# Shaping a minibinder against a type 11 methyltransferase

The target is a type 11 methyltransferase from Alphaproteobacteria, or possibly one domain of it.

Target sequence: MGDYLTLEPSAGTGQLARALIAAGHSPQELTMIERHHALAAALRKIGPTIHRCFLDYAEDVKGRAVFPRIVMNPPFRDVRKHIEAAHSLLDRGGHMEPATLVALVPVTFEHPEAEHLETLPPDTFSTARVHTKIIRIRR

The site spans helices, strands and the loops between them, mixing hydrophobic surface with charged side chains and exposed backbone. Our binder has 94 residues and four helices.

Starting binder: NLLDEDDDGFISFKEYRDYMRDYLKMYKGVSASEKLADLMEHMPKEEVREFKKRRKKSKGGDDDDDEELIAEIMIRQAIQGAALAQVLAEERRR

Computed backbone of the complex, before any changes:
Amino acid sequence: MGDYLTLEPSAGTGQLARALIAAGHSPQELTMIERHHALAAALRKIGPTIHRCFLDYAEDVKGRAVFPRIVMNPPFRDVRKHIEAAHSLLDRGGHMEPATLVALVPVTFEHPEAEHLETLPPDTFSTARVHTKIIRIRR
Amino acid sequence: NLLDEDDDGFISFKEYRDYMRDYLKMYKGVSASEKLADLMEHMPKEEVREFKKRRKKSKGGDDDDDEELIAEIMIRQAIQGAALAQVLAEERRR
């Protein structure tokens, strides 16, 4: 049995999912959500994938499914909606350790429960000055 | 380290591009436009604007040019993903 069930909303082309597996996650402990059919099909080669819009999924499973760990790079158009949806699913699920949500967000994003962990450095392959940060929300 | 062939802590753009090109082949059922839509959805507006400028300069309509730009953006998101994954791995460590 794996240590923790981990949710990755809006997994896209799988860069975060692959990083999680490389860092030691079992594919069976990872649940990915992806709304685009072709992307979801590709993600199933990596691990369990639910072909849904994450905001709709979260509303449907409220009160029934919880995740002690959530890691996300949300769509930047609706960052707040995605963070709140993920936060609503965050729960220890019987574990002694606090439940943890870790997310990449714009540096301007604010949430009363968010802990700023780090501001990411400029991309070494681009001239764009990208200002993003990693936050953590515990429950 | 998956991408560090000489284990010096630095990954050349060419090394990562070659790796990502093989990855893109594995996504054979996903069109370039579907990949681009997803990648840009997870980018700040400033990065999207920069990407569009660079794509405009290579307006030959060449699919190889789009794939190279797509791979570059995927590398950016892989680095971001590694940072996120490291945070979570540190919380799992005993």

Every structure and binding effect here comes from computation, with nothing measured. Each candidate makes changes to the best binder so far, called the parent, and is compared with it.

## Helix 3 and the edge of the strands

Problem: Binder residues Phe13, in helix 1, and Arg54, in helix 3, have no lasting contact with the target. How do Phe13Met and Arg54Leu together affect binding?

Solution: The candidate probably underperforms the parent. Met13 stays out of contact and Leu54 rests against target Thr127, while binder Glu50 loses its hydrogen bond to that threonine's backbone. Trading a polar bond for a greasy touch may be the cost, though either change could be responsible.

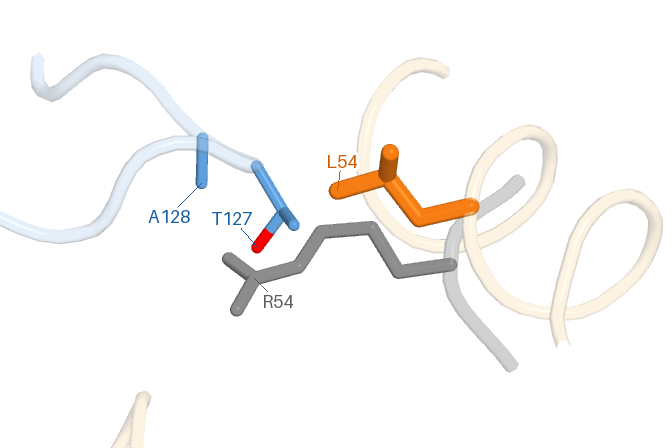
Arg54Leu near target Thr127 and Ala128, with the old binder laid onto the new pose, the old side chain gray, the new one orange and target residues blue. These views use one predicted model apiece and draw its polar contacts as dashes; some don't hold up in repeat predictions, and the text doesn't count them.

Problem: Binder Leu88, in helix 4, lies against target His25, Arg69 and Val71. After Leu88Tyr, does the binder attach better?

Solution: No, it is predicted to attach about as before, so the parent stays. Tyrosine keeps those partners, reaches target Leu20 and Val102, and hydrogen bonds to Thr6. Losses elsewhere, including binder Leu84's contact with target Leu104, may cancel the gain.

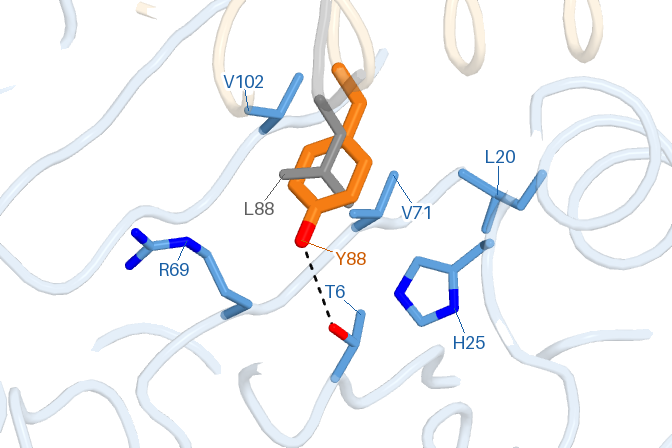
Leu88Tyr among target Thr6, Leu20, His25, Arg69, Val71 and Val102.

## The target's loops

Problem: Binder His42, in helix 2, hydrogen bonds to the backbone of target Ser10 and Asn73 and nestles against Pro74 and Pro75. Binder Glu50, in helix 3, hydrogen bonds along target Ser126 to Ala128. Would His42Gln with Glu50Asn make a stronger or weaker binder?

Solution: Far weaker, by prediction, and the binder can no longer be placed reliably. Both replacements are polar, but hydrogen bonds depend on reach and direction, which these side chains may not supply. We cannot divide the blame.

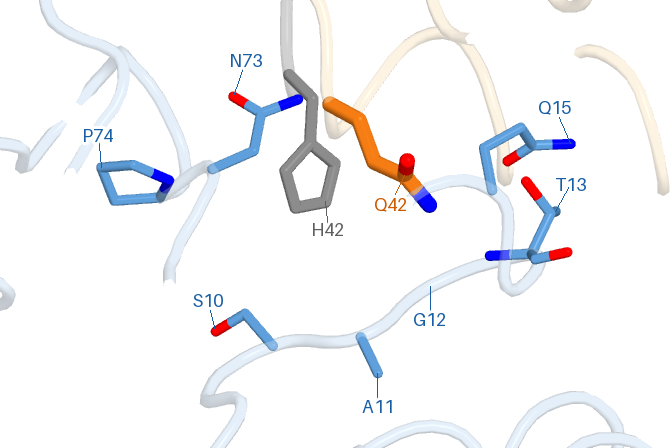
His42Gln near target Ser10, Asn73 and Pro74, with the candidate laid onto the parent's pose.

## Along helix 4

Problem: Binder Ala83 only grazes target Leu120 and Ile134. Is Ala83Trp worth pursuing for binding?

Solution: No, it is predicted to bind much worse. Tryptophan meets target Glu118, Leu120 and Pro121, but binder Val87 and Glu91 lose contact with target Val102 and Thr100 respectively. The rigid ring may pry the helix away from the strands.

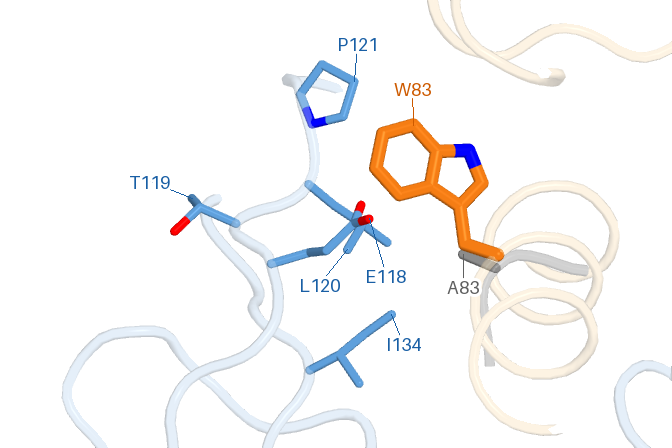
Ala83Trp beside target Glu118, Leu120, Pro121 and Ile134.

Problem: Binder Gly81 brushes target Leu16 and Ala19. How does Gly81Glu compare with the parent?

Solution: It probably falls short. Glutamate touches target Leu16 and hydrogen bonds to Asn73, yet binder Tyr27 and Asp38 lose contacts at target Thr13 and Gly12. Having no side chain may be what lets glycine seat the helix closely.

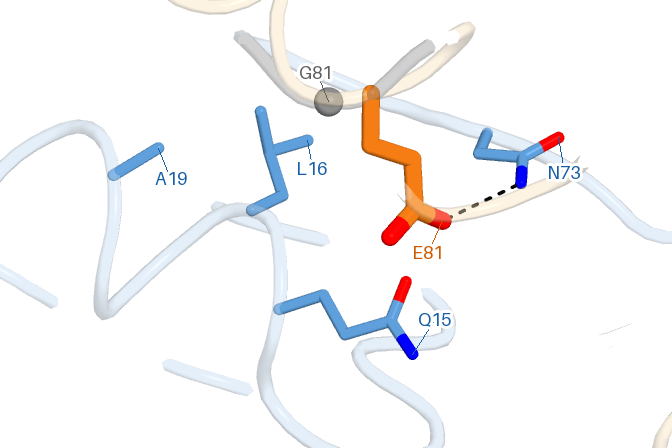
Gly81Glu near target Gln15, Leu16, Ala19 and Asn73.

## Helix 1 and its surroundings

Problem: Binder Tyr27 leans on target Thr13, Leu39 and Ala42 and hydrogen bonds to the Thr13 backbone. Does Tyr27Glu help the binder attach?

Solution: No, predicted attachment is about the same, and the parent stays. Glutamate merely skims target Ala42. That so much contact can go unmissed suggests tyrosine contributes little on balance.

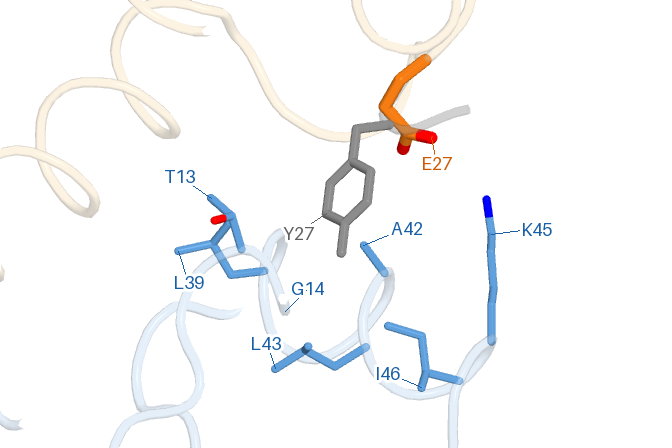
Tyr27Glu near target Thr13, Leu39 and Ala42.

Problem: Take the same Tyr27, with the same packing and hydrogen bond. Would you call Tyr27Phe stronger or weaker?

Solution: Stronger, in the prediction, and it becomes the parent. Phenylalanine gives up the hydrogen bond, keeps the packing and extends it to target Leu43 and Ile46. Without a hydroxyl to satisfy, the ring can probably settle further into this hydrophobic patch.

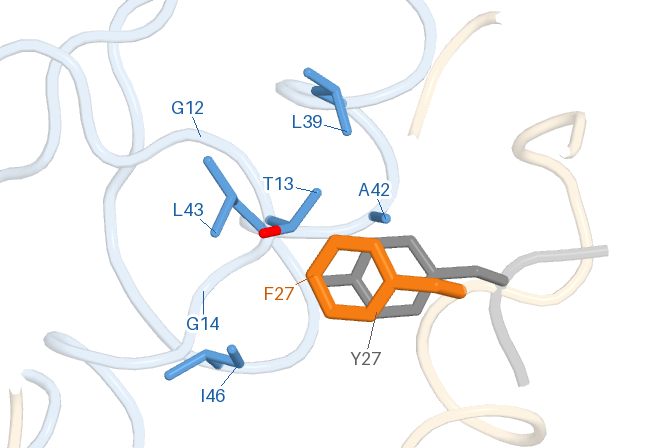
Tyr27Phe against target Thr13, Leu39, Ala42, Leu43 and Ile46.

Problem: Binder Tyr19, in helix 1, lies along target Arg18, and binder Gln80, in helix 4, touches target Leu104. Is Tyr19Val with Gln80Lys worth pursuing?

Solution: No, the pair is expected to bind worse. Lys80 adds contact with target Leu120, but Val19 hardly reaches Arg18. Losing an aromatic face against arginine is a plausible cause, although neither change is tested alone.

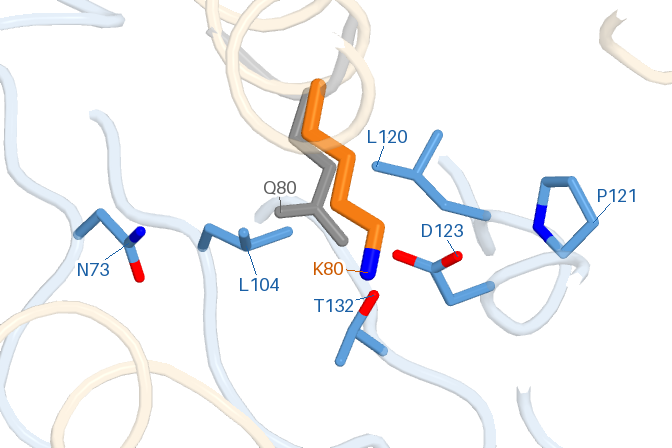
Gln80Lys near target Leu104 and Leu120.

## Helix 4 and its neighbours

Problem: Binder Ala83 sits just at the edge of target Leu120 and Ile134, while binder Leu88 meets target His25, Arg69 and Val71. What do Ala83Phe and Leu88Gln do to binding?

Solution: The candidate probably underperforms the parent by a wide margin. It adopts a different pose, with Phe83 among target Leu16, Val71, Val102 and Leu104, and Gln88 bonded to the target's Ala19 backbone. The ring takes over surface that binder Leu84 covers in the parent, so its contacts likely signal a displaced helix.

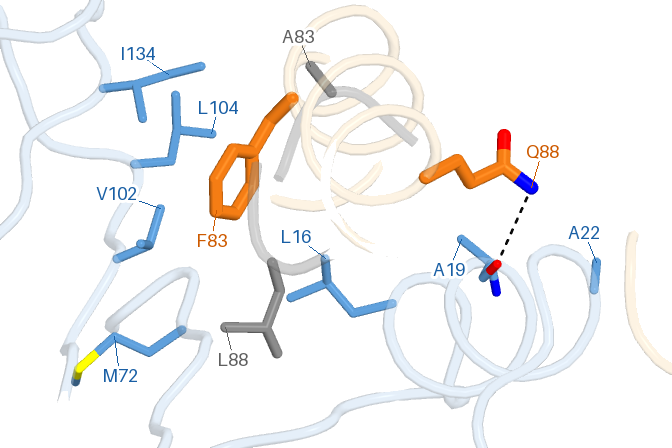
Ala83Phe and Leu88Gln with target Leu16, Ala19, Val102, Leu104 and Ile134.

Problem: Binder Asp38, in helix 2, touches target Gly12 and Leu39 and hydrogen bonds to the Thr13 backbone. Binder Ala78, in helix 4, touches target Gln15. After Asp38Pro and Ala78Pro, is attachment better?

Solution: No, it is predicted to be far poorer, with no trustworthy arrangement of the complex. Proline lacks the backbone hydrogen that helices rely on, so either change could distort the binder.

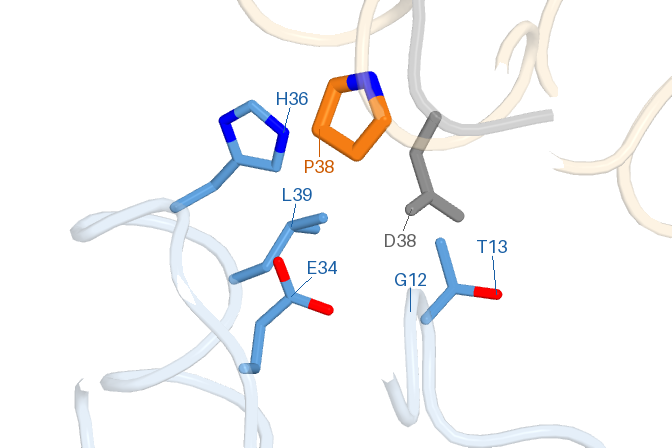
Asp38Pro near target Gly12, Thr13 and Leu39.

Problem: In this parent, binder Arg76 scarcely meets target Asp123, and binder Ala83 still only grazes target Leu120 and Ile134. Do Arg76Gln and Ala83Arg give a stronger or weaker binder?

Solution: A stronger one is predicted, and both changes carry forward. Gln76 rests on target Asp123 and hydrogen bonds to the Thr124 backbone, while Arg83 forms a salt bridge with target Glu118. Unlike an aromatic ring, arginine can presumably bend toward a charged partner without unseating the helix. Either change, or both, may supply the gain.

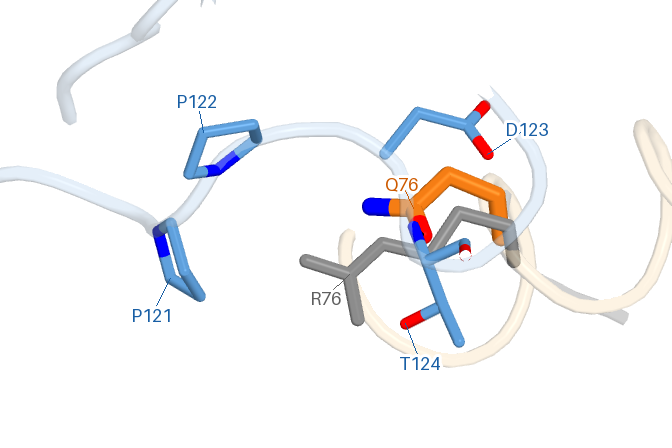
Arg76Gln beside target Asp123 and Thr124.

Problem: Binder Gly81 lies lightly over target Leu16 and Ala19, and binder Leu88 against target His25, Arg69 and Val71. Is Gly81Leu with Leu88Tyr worth taking further?

Solution: No, modelled binding is worse. Leu81 contacts target Gln15, Leu16 and Asn73, and Tyr88 again bonds to Thr6, but binder His42 loses target Pro74. Since Leu88Tyr alone is neutral in an earlier parent, suspicion falls on crowding at position 81.

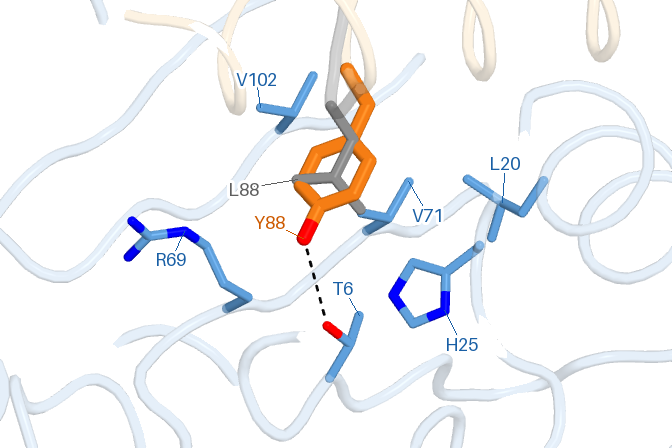
Leu88Tyr with target Thr6, Leu20, Arg69, Val71 and Val102.

## Around the target's Gln15 and Arg18

Problem: Binder Tyr19 now hydrogen bonds to target Gln15 as well as lying along Arg18. Binder His42 holds the target backbone at Ser10 and Asn73. How does Tyr19Trp with His42Leu compare with the parent?

Solution: It probably does far worse, and no dependable pose emerges. Leucine's side chain cannot make histidine's hydrogen bonds, a likely cause, though the larger ring at position 19 may contribute.

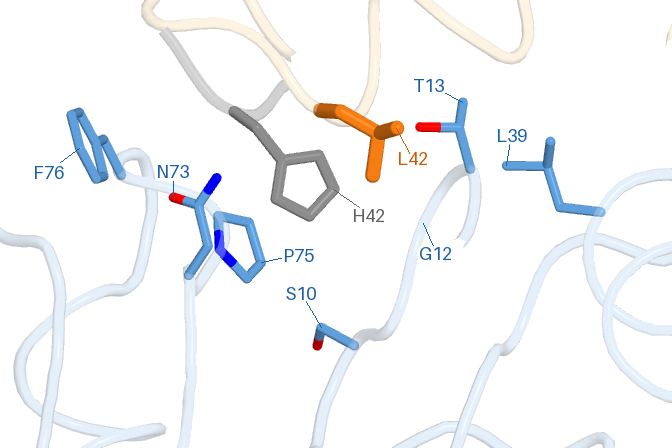
His42Leu near target Ser10, Asn73, Pro75 and Phe76.

Problem: Binder Tyr23, in helix 1, touches target Thr13 and Arg18 and bonds to the Thr13 backbone. Binder Glu91, in helix 4, rests on target Thr100 and forms salt bridges with Arg136 and Arg138. Do Tyr23Glu and Glu91Leu improve attachment?

Solution: No, the binder is predicted to attach much less well, and its pose shifts. Glu23 pairs with target Arg18, but Leu91 only leans on Arg136. Leaving the target's arginines there without an acidic partner may be costly.

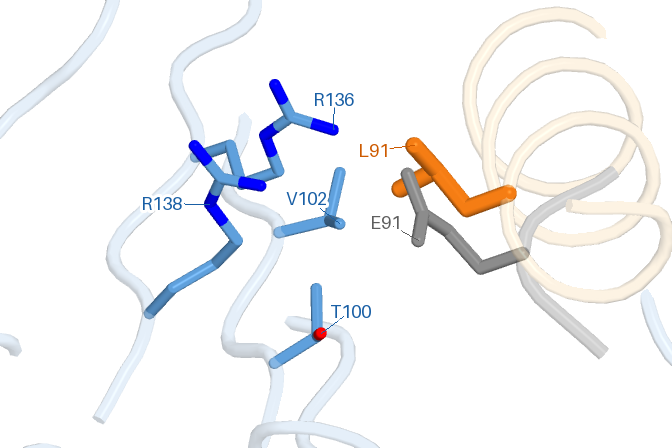
Glu91Leu near target Thr100, Arg136 and Arg138.

Problem: Binder Tyr23 contacts target Thr13 and Arg18 as before, and nearby binder Met26 touches target Arg18 and Ile46. Is Tyr23Glu with Met26Leu stronger or weaker?

Solution: It is computed to be stronger, and this pair enters the parent. Glu23 forms a salt bridge with target Arg18 and a hydrogen bond with Gln15. Leu26 fits against target Lys45 and Ile46, with a backbone hydrogen bond to Lys45. Charge pairing and snug packing may both help. Because Glu23 is tolerated here, Glu91Leu looks the likelier culprit in the previous candidate.

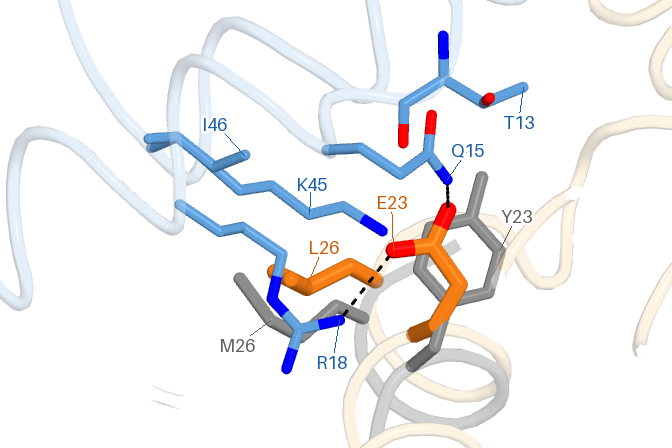
Met26Leu and Tyr23Glu with target Gln15, Arg18, Lys45 and Ile46.

Problem: Binder Tyr19 lies against target Arg18 and shares a backbone hydrogen bond with it. Is Tyr19Glu worth pursuing?

Solution: No, it is predicted to bind worse. Despite its complementary charge, glutamate finds no stable contact, and binder Leu2 loses target Arg18 and Ala22. With Glu23 already supplying a negative charge, position 19 seems better served by tyrosine's flat ring.

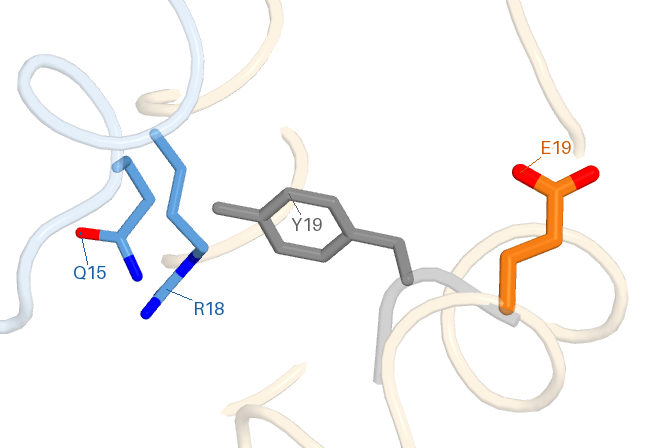
Tyr19Glu near target Gln15 and Arg18.

## The binder's tail and helix 2

Problem: Binder Arg94, at the C-terminus, sits near the like charges of target Arg136 and Arg138. How does Arg94Gln affect binding?

Solution: It probably matches the parent and is not kept. Glutamine removes the like charge but makes no persistent contact. A mobile chain end may feel little repulsion to begin with.

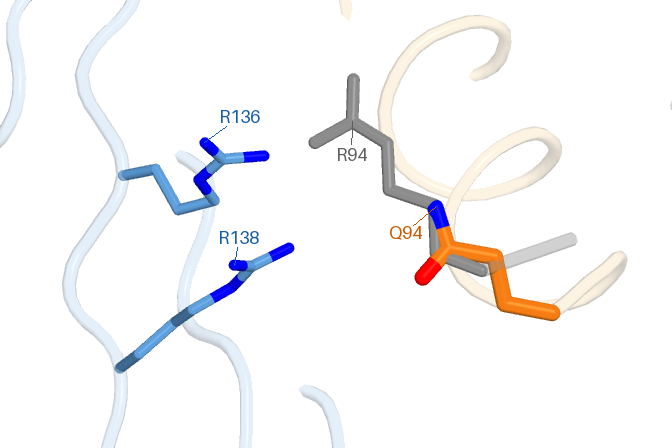
Arg94Gln near target Arg136 and Arg138.

Problem: Binder His42 bonds to the target backbone at Ser10 and Asn73 and fits against Asn73, Pro74 and Pro75. After His42Lys, does the binder attach better?

Solution: No, it is expected to attach less well. Lysine keeps the bond to target Ser10 and still touches Asn73, but loses the Asn73 bond and the proline contacts. This lone change suggests that histidine's ring matters for both shape and bonding geometry.

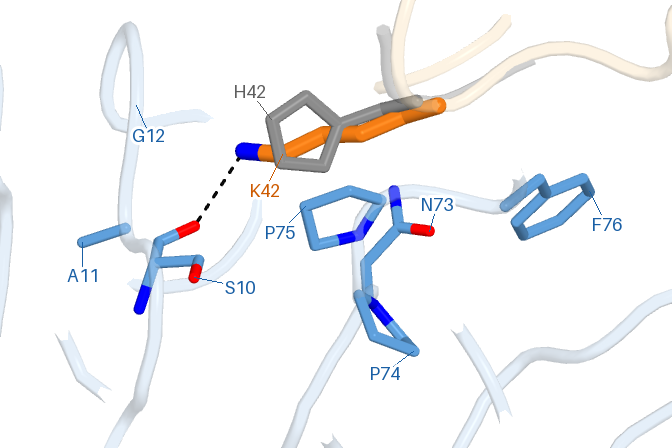
His42Lys near target Ser10, Asn73, Pro74 and Pro75.

Problem: Binder Glu34, in helix 2, touches and hydrogen bonds to target His36. Would Glu34Leu be stronger or weaker?

Solution: Much weaker, according to the prediction. Leucine contacts target His36 and Leu39 without the hydrogen bond, and binder Leu2 and Tyr19 come away from target Arg18. The lost bond may matter, but the local contacts do not fully explain so large a drop.

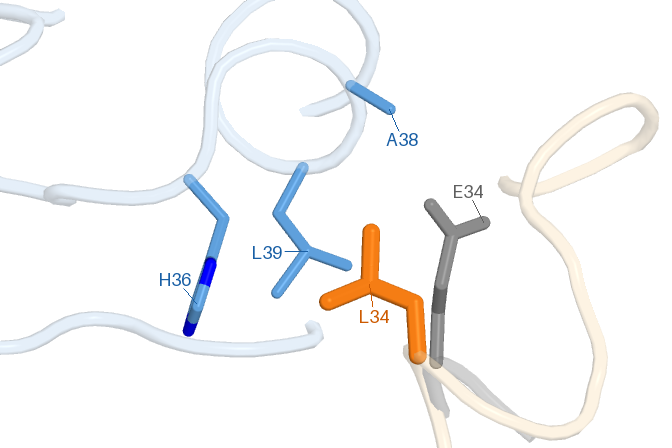
Glu34Leu beside target His36, Ala38 and Leu39.

## What this target wants

The best design carries Tyr23Glu, Met26Leu, Tyr27Phe, Arg76Gln and Ala83Arg. It is predicted to bind far better than the starting binder, with a confidently modelled interface.

Final binder: NLLDEDDDGFISFKEYRDYMRDELKLFKGVSASEKLADLMEHMPKEEVREFKKRRKKSKGGDDDDDEELIAEIMIQQAIQGARLAQVLAEERRR

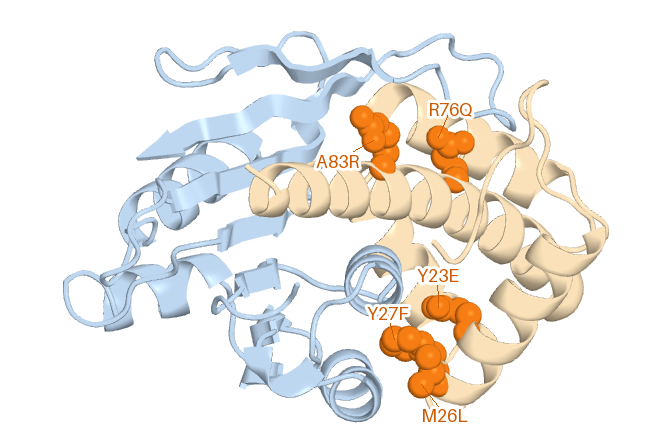
The whole final complex, with the target pale blue, the binder pale orange and side chains that differ from the start as orange spheres.

The predictions favor hydrophobic side chains on the target's hydrophobic patches: binder Phe27 against target Leu39 and Leu43, and Leu26 beside target Ile46. Binder Leu84, Val87 and Leu88 cover the strands, though the first two are never varied, and tyrosine serves about equally at 88. Tyr19 is preferred against target Arg18, and position 81 is best left as glycine.

Elsewhere they favor well-placed polar groups: binder His42 at the target's Ser10 and Asn73 backbone, and Glu34 at target His36. With support only from paired changes, they also favor binder Glu23 at target Arg18, Glu50 along the Ser126 loop, Gln76 at Thr124, Arg83 at Glu118, and Glu91 at Arg136 and Arg138.

They disfavor aromatic rings at binder position 83, side chains that crowd position 81, prolines in the contacting helices, and leucine in place of a bonded polar residue. Added contact seems to help only when the rest of the interface stays seated.